# Mutating a minibinder against an NADH:ubiquinone oxidoreductase subunit

The target is the NADH:ubiquinone oxidoreductase 30kDa subunit domain-containing protein from Candidatus Verstraetearchaeota archaeon.

Target sequence: MGEKTFEEVVIDFFKEKLGDKLKSYEVKPRIKSKGLVIVTVSSSTIKEAITSFLEKFSEQGAKLSTITGVDFGKNLGLVYHITVDGEGIVVNVKVNDLPRTSPEVETLSDVIPAAAFMEREVHDLFGIKFKDHPSLKKWVLVETWPEGVYPLRKDFKQEG

Starting binder sequence: GESPRLPINFPGSGSAERRELAHFLLEMVKKYDMEDEEGVEKVYELVQEKGFDISFDALQDALDIVLDYEKENQ

Predicted starting complex, target first:
Amino acid sequence: MGEKTFEEVVIDFFKEKLGDKLKSYEVKPRIKSKGLVIVTVSSSTIKEAITSFLEKFSEQGAKLSTITGVDFGKNLGLVYHITVDGEGIVVNVKVNDLPRTSPEVETLSDVIPAAAFMEREVHDLFGIKFKDHPSLKKWVLVETWPEGVYPLRKDFKQEG
Amino acid sequence: GESPRLPINFPGSGSAERRELAHFLLEMVKKYDMEDEEGVEKVYELVQEKGFDISFDALQDALDIVLDYEKENQ
């Protein structure tokens, strides 16, 4: 007669919402927290995954805390760090399928204004484009890459 | 040359500081058990002694990412 843990509720939400775009999931211990849920999703569904989760669990205090970029070598990745303070858990939504050439996801900034500066930082460091991001549009001039030397990519050379 | 820069951005004031933190954490996950509270708290203490500006909660996210990175790159 056990009831579902909140971690199980989160995983079931992503299973129902994303179907086969949910690539994997894991529950891990987290120190000074009830737990950590990690889900890995297709980059094509990241906006739907994040915005629907935050809407669904807004009463439990779900919020986007930060966005981290990663260069795995063959691909780039992103981690969207979510806290659900009312339940005392952390939810990390991961993407690991971004190609090194023209990596792109949809911006969250139209729904989550605070995401705009998080996305700007990841873009500047990794060259991941956030489609329709207000600060990435050509509001200043017609600049193209290769203005971007991306200092956290694996192929970055000092001074080059 | 020197080991490639660790390609992970963490919360912080600058990209150079973040690369140094990421490299430091990669060394720490080899020395301490990240599933052990004492291990994680020791790493946090060392991070603070080095002057990195990161919260305990953000550090745990950073450690998870470093462990993922290590797994993907051996």
């Amino acid at each position: 007669m056990g009831e579902k843990t909140f971690e199980e509720v989160v995983i079931d939400f992503f299973k129902e919402k994303l179907g086969d775009k949910l690539k994997s999931y894991e529950v891990k211990p987290r120190i000074k927290s009830k737990g950590l849920v990690i889900v890995t999703v297709s980059s094509s569904t990241i906006k739907e995954a994040i915005t629907s989760f935050l809407e669904k669990f807004s009463e439990q205090g779900a919020k986007l805390s930060t966005i981290t970029g990663v260069d795995f070598g063959k691909n780039l990745g992103l981690v969207y760090h979510i806290t659900v303070d009312g339940e005392g858990i952390v939810v990390n939504v991961k993407v690991n399928d971004l190609p090194r050439t023209s990596p792109e996801v949809e911006t969250l900034s139209d729904v989550i204004p605070a995401a705009a500066f998080m996305e700007r930082e990841v873009h500047d460091l990794f060259g991941i484009k956030f489609k329709d991001h207000p600060s990435l549009k050509k509001w200043v001039l017609v600049e193209t890459w290769p203005e971007g030397v991306y200092p956290l990519r694996k192929d970055f050379k000092q001074e080059g | 040359g020197e080991s490639p820069r660790l390609p992970i951005n963490f919360p912080g004031s600058g990209s150079a500081e973040r690369r140094e933190l990421a490299h430091f954490l990669l060394e720490m996950v080899k020395k301490y058990d990240m599933e052990d509270e004492e291990g994680v708290e020791k790493v946090y203490e060392l991070v603070q002694e080095k002057g990195f500006d990161i919260s305990f909660d953000a550090l745990q996210d950073a450690l998870d990412i470093v462990l993922d990175y290590e797994k993907e790159n051996q």

Every structure here is a computed model, and every effect on binding is predicted from those models rather than measured.

## F56Y

Q: Binder F56, in helix 3, rests against target I31 and K32. What happens when its ring gains a hydroxyl?

A: The mutant ranks worse than the starting design, which remains the incumbent, our best so far. No reliable binding pose emerges, but a hydroxyl may be costly to bury beside the target's nonpolar I31.

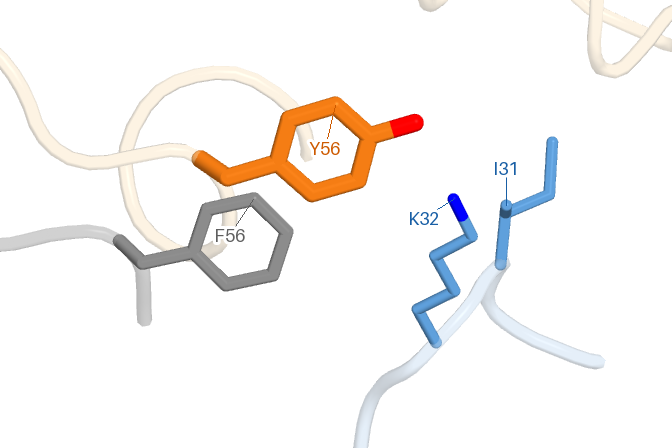
F56Y beside target I31 and K32, with the old side chain in gray, the new one in orange and target residues in blue. The close-ups each come from a single predicted structure, whose polar contacts are dashed; the text counts only contacts that most of the models share.

## R18A

Q: R18, in the binder's first helix, forms a salt bridge with target E121. What does trimming it to alanine do?

A: It is predicted to weaken binding. A18 makes no lasting contact. Elsewhere, binder D57 trades its salt bridge with target R30 for a hydrogen bond to target S33, while binder P7 and E41 gain packing against target L152 and K32, respectively. The lost charge pairs probably outweigh these gains.

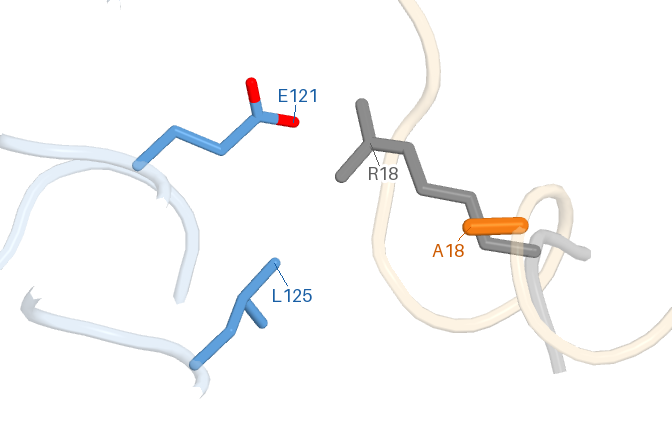
R18A with target E121 and L125.

## R18P and Q60E

Q: Binder R18 pairs with target E121, while Q60 in helix 3 lies against target R30 and I31 and hydrogen-bonds to the I31 backbone. How do proline and glutamate fare in their places?

A: They come out behind in the prediction, with no dependable pose. Proline could distort helix 1, and glutamate cannot donate a hydrogen bond as glutamine can, so either might be responsible.

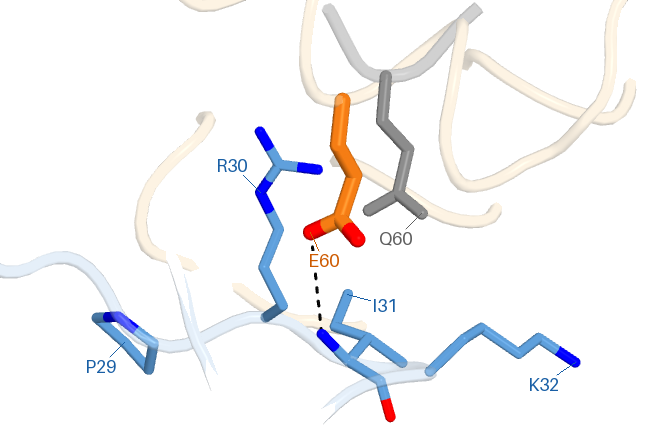
Q60E with target P29, R30, I31 and K32.

## D61E and Y69R

Q: In binder helix 3, D61 forms a salt bridge with target R30 and leans on target H81, while Y69 grazes target V70, D71, F72 and K154. What if the acid grows longer and the ring becomes arginine?

A: Predicted affinity is lower, and the binder's placement is uncertain. Glutamate may overshoot its partner, or arginine may sit poorly near target K154.

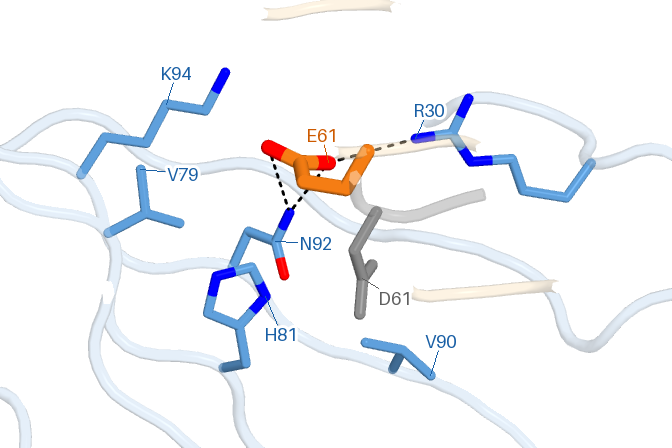
D61E with target R30, H81, N92 and their neighbors.

## I8Q and V40L

Q: Binder loop residue I8 brushes target T68, G69, V70, F126 and L152, and V40 in helix 2 sits against target I31. What comes of making the first polar and the second larger?

A: The mutant ranks far worse than the incumbent and has no convincing pose. Glutamine may suit that largely nonpolar patch poorly, and leucine could crowd target I31, but the two effects cannot be separated here.

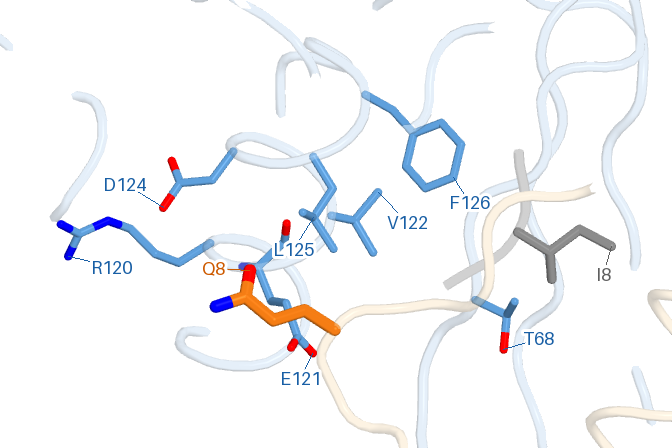
I8Q laid onto the incumbent's pose, with target residues including T68, L125 and F126.

## N9D and E37F

Q: Binder loop residue N9 nestles against target T68, L125 and F126 and hydrogen-bonds to the target's G69 backbone through both its backbone and its side chain. E37, in binder helix 2, touches target I31. How do aspartate and phenylalanine compare?

A: They are predicted to diminish binding sharply. No trustworthy pose shows why, though aspartate would lose the amide's hydrogen-bond donor and put a charge beside nonpolar side chains. The bulky phenylalanine may also contribute.

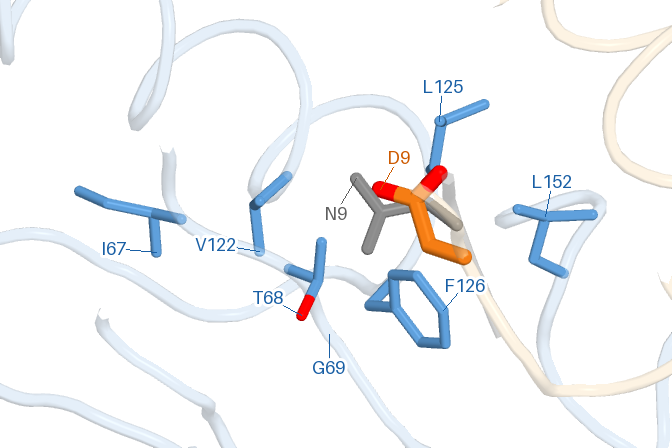
N9D with target T68, G69, L125, F126 and nearby residues.

## F56L

Q: The ring of binder F56 contacts target I31 and K32. What happens with leucine there?

A: Predicted affinity is about the same, and the incumbent stays. L56 keeps only the contact with target I31. Binder E41 now also touches that residue, binder D61 hydrogen-bonds to target N92, and binder D68 meets target F72. Taken with F56Y, this suggests that being nonpolar matters more here than being aromatic.

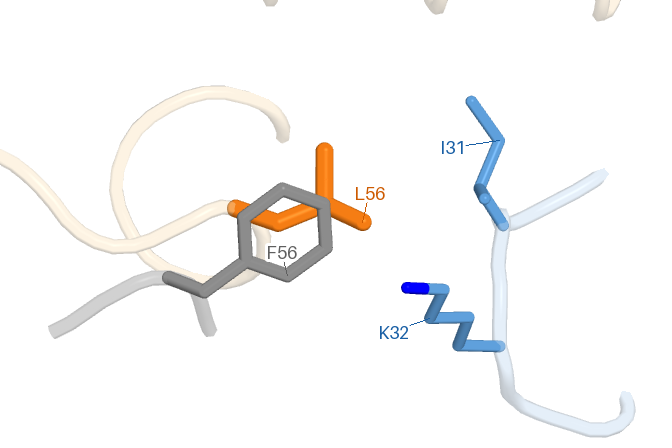
F56L beside target I31 and K32.

## Q60S and I65F

Q: In binder helix 3, Q60 holds target R30 and I31, and I65 fits against target T68, V79 and H81. What follows from shrinking one and enlarging the other?

A: The pair comes out far behind in the prediction, without a settled pose. Serine is probably too short to reach the target's I31 backbone, and phenylalanine may be too large for the space isoleucine fills.

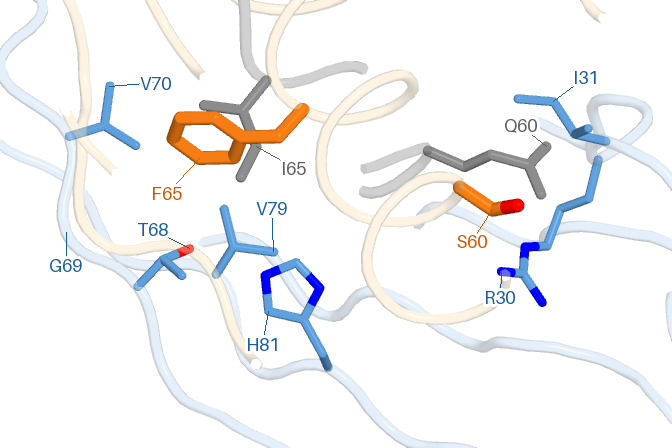
I65F and Q60S with target residues including R30, I31, T68, V79 and H81.

## N9M and I65Q

Q: Binder N9 hydrogen-bonds to target G69, and binder I65 covers target T68, V79 and H81. Suppose the polar residue turns nonpolar and the nonpolar one polar?

A: The mutant ranks worse, and its contacts cannot be read with confidence. Methionine cannot replace the amide's hydrogen bond, and glutamine may be costly to bury near target V79. Either could explain the drop.

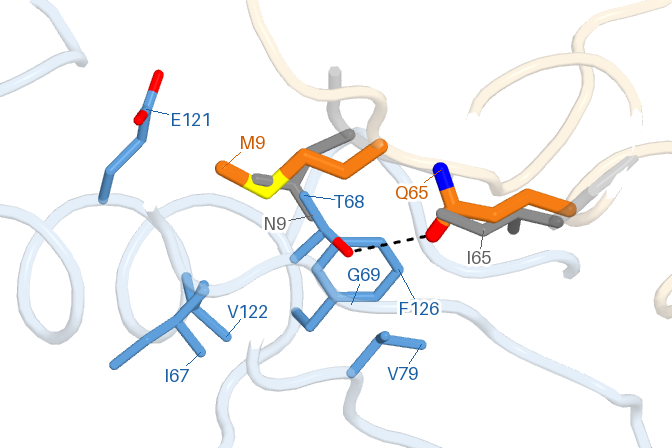
N9M and I65Q with target T68, G69, V79, F126 and their neighbors.

## R5Q and E37W

Q: R5, in the binder's N-terminal loop, lies on target F156, and binder E37 meets target I31. What do glutamine and tryptophan bring?

A: Together they are predicted to weaken binding, and the pose is unresolved. The shorter glutamine might lose touch with target F156, or tryptophan might not fit beside target I31.

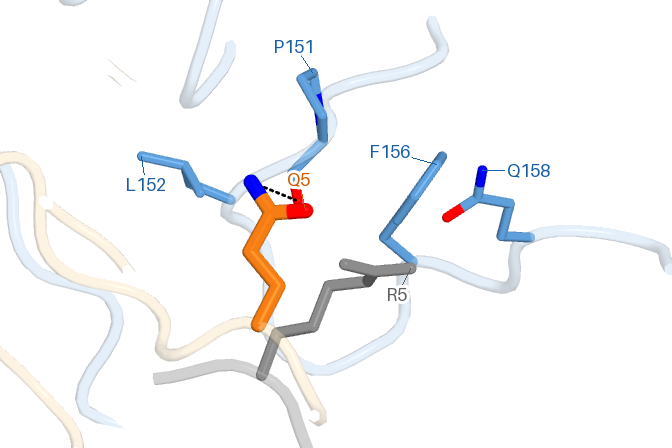
R5Q with target P151, L152, F156 and Q158.

## L6E and F56Y

Q: Binder loop residue L6 only skims target L152, while binder F56 rests on target I31 and K32. How does an acid in the loop combine with the tyrosine?

A: Predicted affinity is lower than the incumbent's, with no clear pose. F56Y ranks worse by itself and could account for this, leaving the effect of L6E unknown.

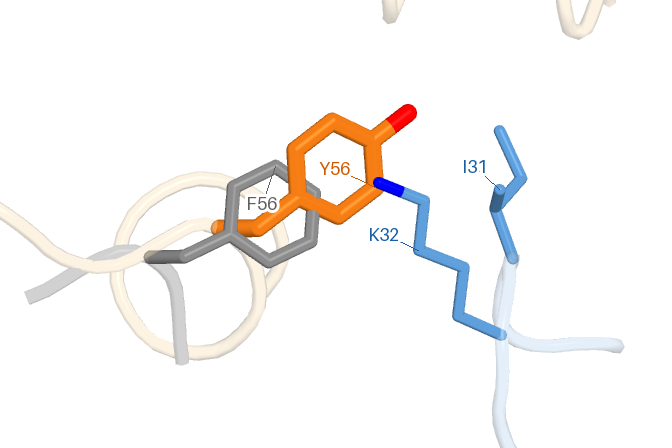
F56Y in the double mutant, with target I31 and K32.

## E37K and V40A

Q: E37 and V40 both contact target I31 from binder helix 2. What if one reverses its charge and the other shrinks?

A: This mutant comes out behind in the prediction and cannot be placed reliably. Lysine may be repelled by target K32, and alanine would offer target I31 less surface.

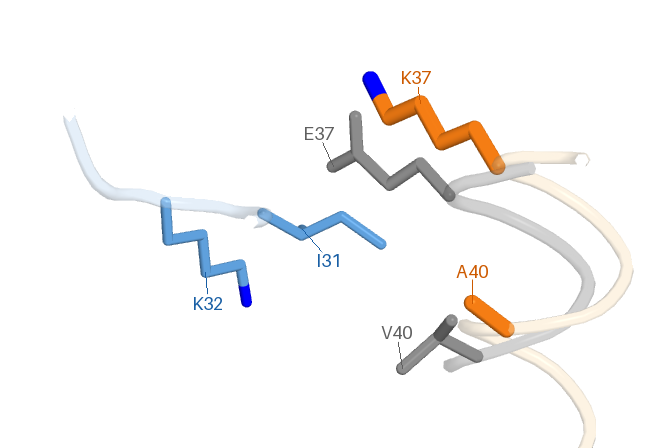
E37K and V40A laid onto the incumbent's pose, with target I31 and K32.

## I8N

Q: Binder I8 makes only glancing contact with the patch around target T68 and F126. What does asparagine do as the sole mutation?

A: Predicted affinity is far lower, and no credible pose remains. Those light contacts do not explain so large a loss. Since the mutant containing I8Q also falls far behind, the loop may need a nonpolar residue here to hold its binding shape.

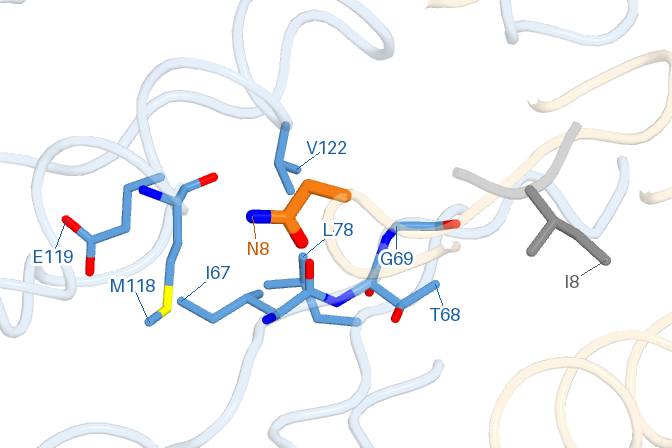
I8N laid onto the incumbent's pose, with target residues including I67, T68, G69 and V122.

## R5Y and P7I

Q: In the binder loop, R5 touches target F156, while P7 lies against target D71 and K154 and shares a backbone hydrogen bond with D71. How do tyrosine and isoleucine fare?

A: The pair is predicted to strengthen binding, and this mutant becomes the incumbent. Y5 only grazes target D71, but I7 settles against target F126, and binder I65 gains target V70. Binder N9 loses target L125, and binder D64 loses its salt bridge to target K94. The new nonpolar packing may drive the gain, though neither mutation is tested alone.

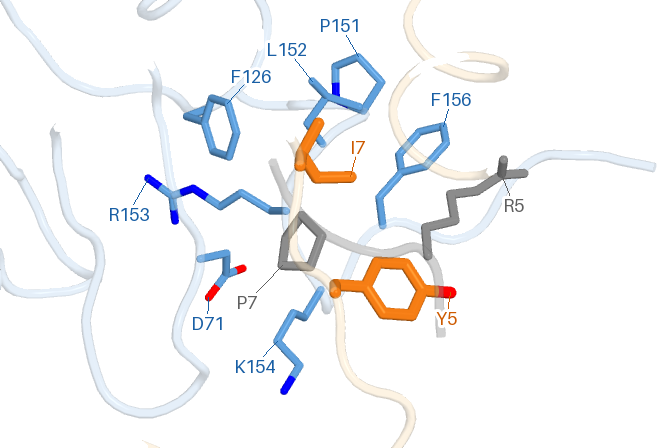
P7I and R5Y with target D71, F126, L152, K154, F156 and nearby residues.

## I8M

Q: In the new incumbent, binder I8 just brushes target T68. What does methionine do there?

A: It ranks better and is carried forward. M8 makes fuller contact with target T68, and binder L6, E35 and D64 pick up target F72, P29 and R30, respectively. Meanwhile, binder I7 leaves target F126, and binder D57 loses its hydrogen bond and salt bridge to target R30. Methionine probably adds reach while keeping the nonpolar character that asparagine and glutamine lack.

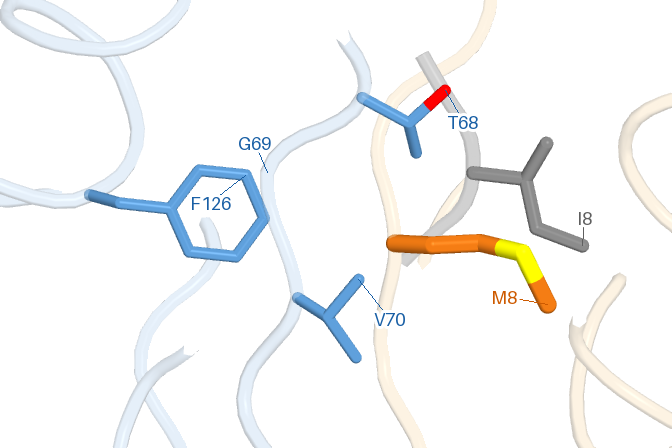
I8M with target T68, G69, V70 and F126.

## L6P and D61N

Q: Binder L6 now rests on target F72, and binder D61 pairs with target R30 and touches target H81. What happens with a proline in the loop and a neutral amide in helix 3?

A: The combination is predicted to boost binding, and both mutations are kept. P6 only skims target V70, D71, F72 and K154. N61 stays against target H81 and swaps the salt bridge to target R30 for a hydrogen bond, while binder I65 again shows packing with target V70. These contacts do not clearly explain the gain. Proline may stiffen the loop, or asparagine may be easier to bury than aspartate.

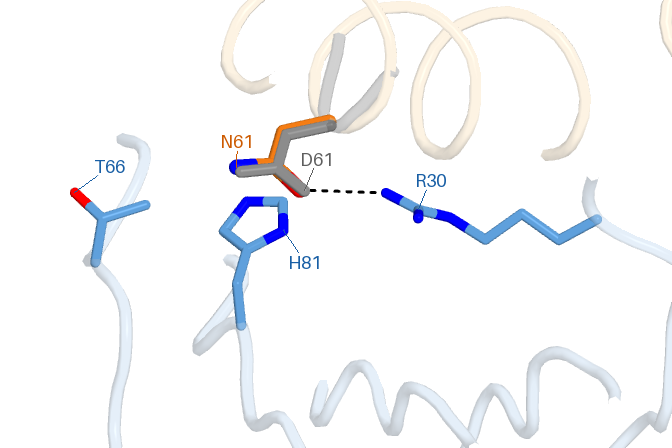
D61N with target R30, T66 and H81.

## R5Y, L6P, P7I, I8M and D61N together

The best design carries these five mutations. It ranks far better than the start, and its interface is predicted with confidence.

Final binder sequence: GESPYPIMNFPGSGSAERRELAHFLLEMVKKYDMEDEEGVEKVYELVQEKGFDISFDALQNALDIVLDYEKENQ

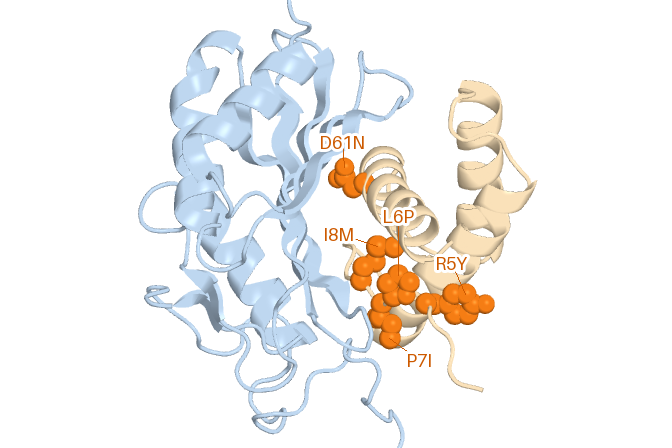
The final complex, with the target in pale blue, the binder in pale orange and the side chains that differ from the start as orange spheres.

## What this target wants from a binder

The predictions favor a binder loop that combines backbone hydrogen bonds with nonpolar side chains. In the final model, binder I7 and N9 pair with the backbone of target D71 and G69, and I7 also lies against target L152 and K154. Methionine is favored at position 8 and asparagine is retained at 9, while Y5 and P6 are supported only as parts of pairs. In helix 1, binder R18 is preferred over alanine and now meets target L152, and binder R19 reaches target P151, R153 and F156.

Around target I31, the favored design keeps binder E37, V40, the hydrogen-bonding Q60 and a nonpolar residue at 56, where phenylalanine and leucine rank alike. Further along helix 3, binder N61 and D64 engage target R30, binder I65 covers target T68, V70, V79 and H81, and the binder's acidic D68 and E72 pair with target K94.

The clearest things to avoid are a polar amide at binder position 8, tyrosine at 56 and alanine at 18. The predictions also discourage the replacements tried at binder N9, E37, V40, Q60 and I65, although that evidence comes entirely from double mutants.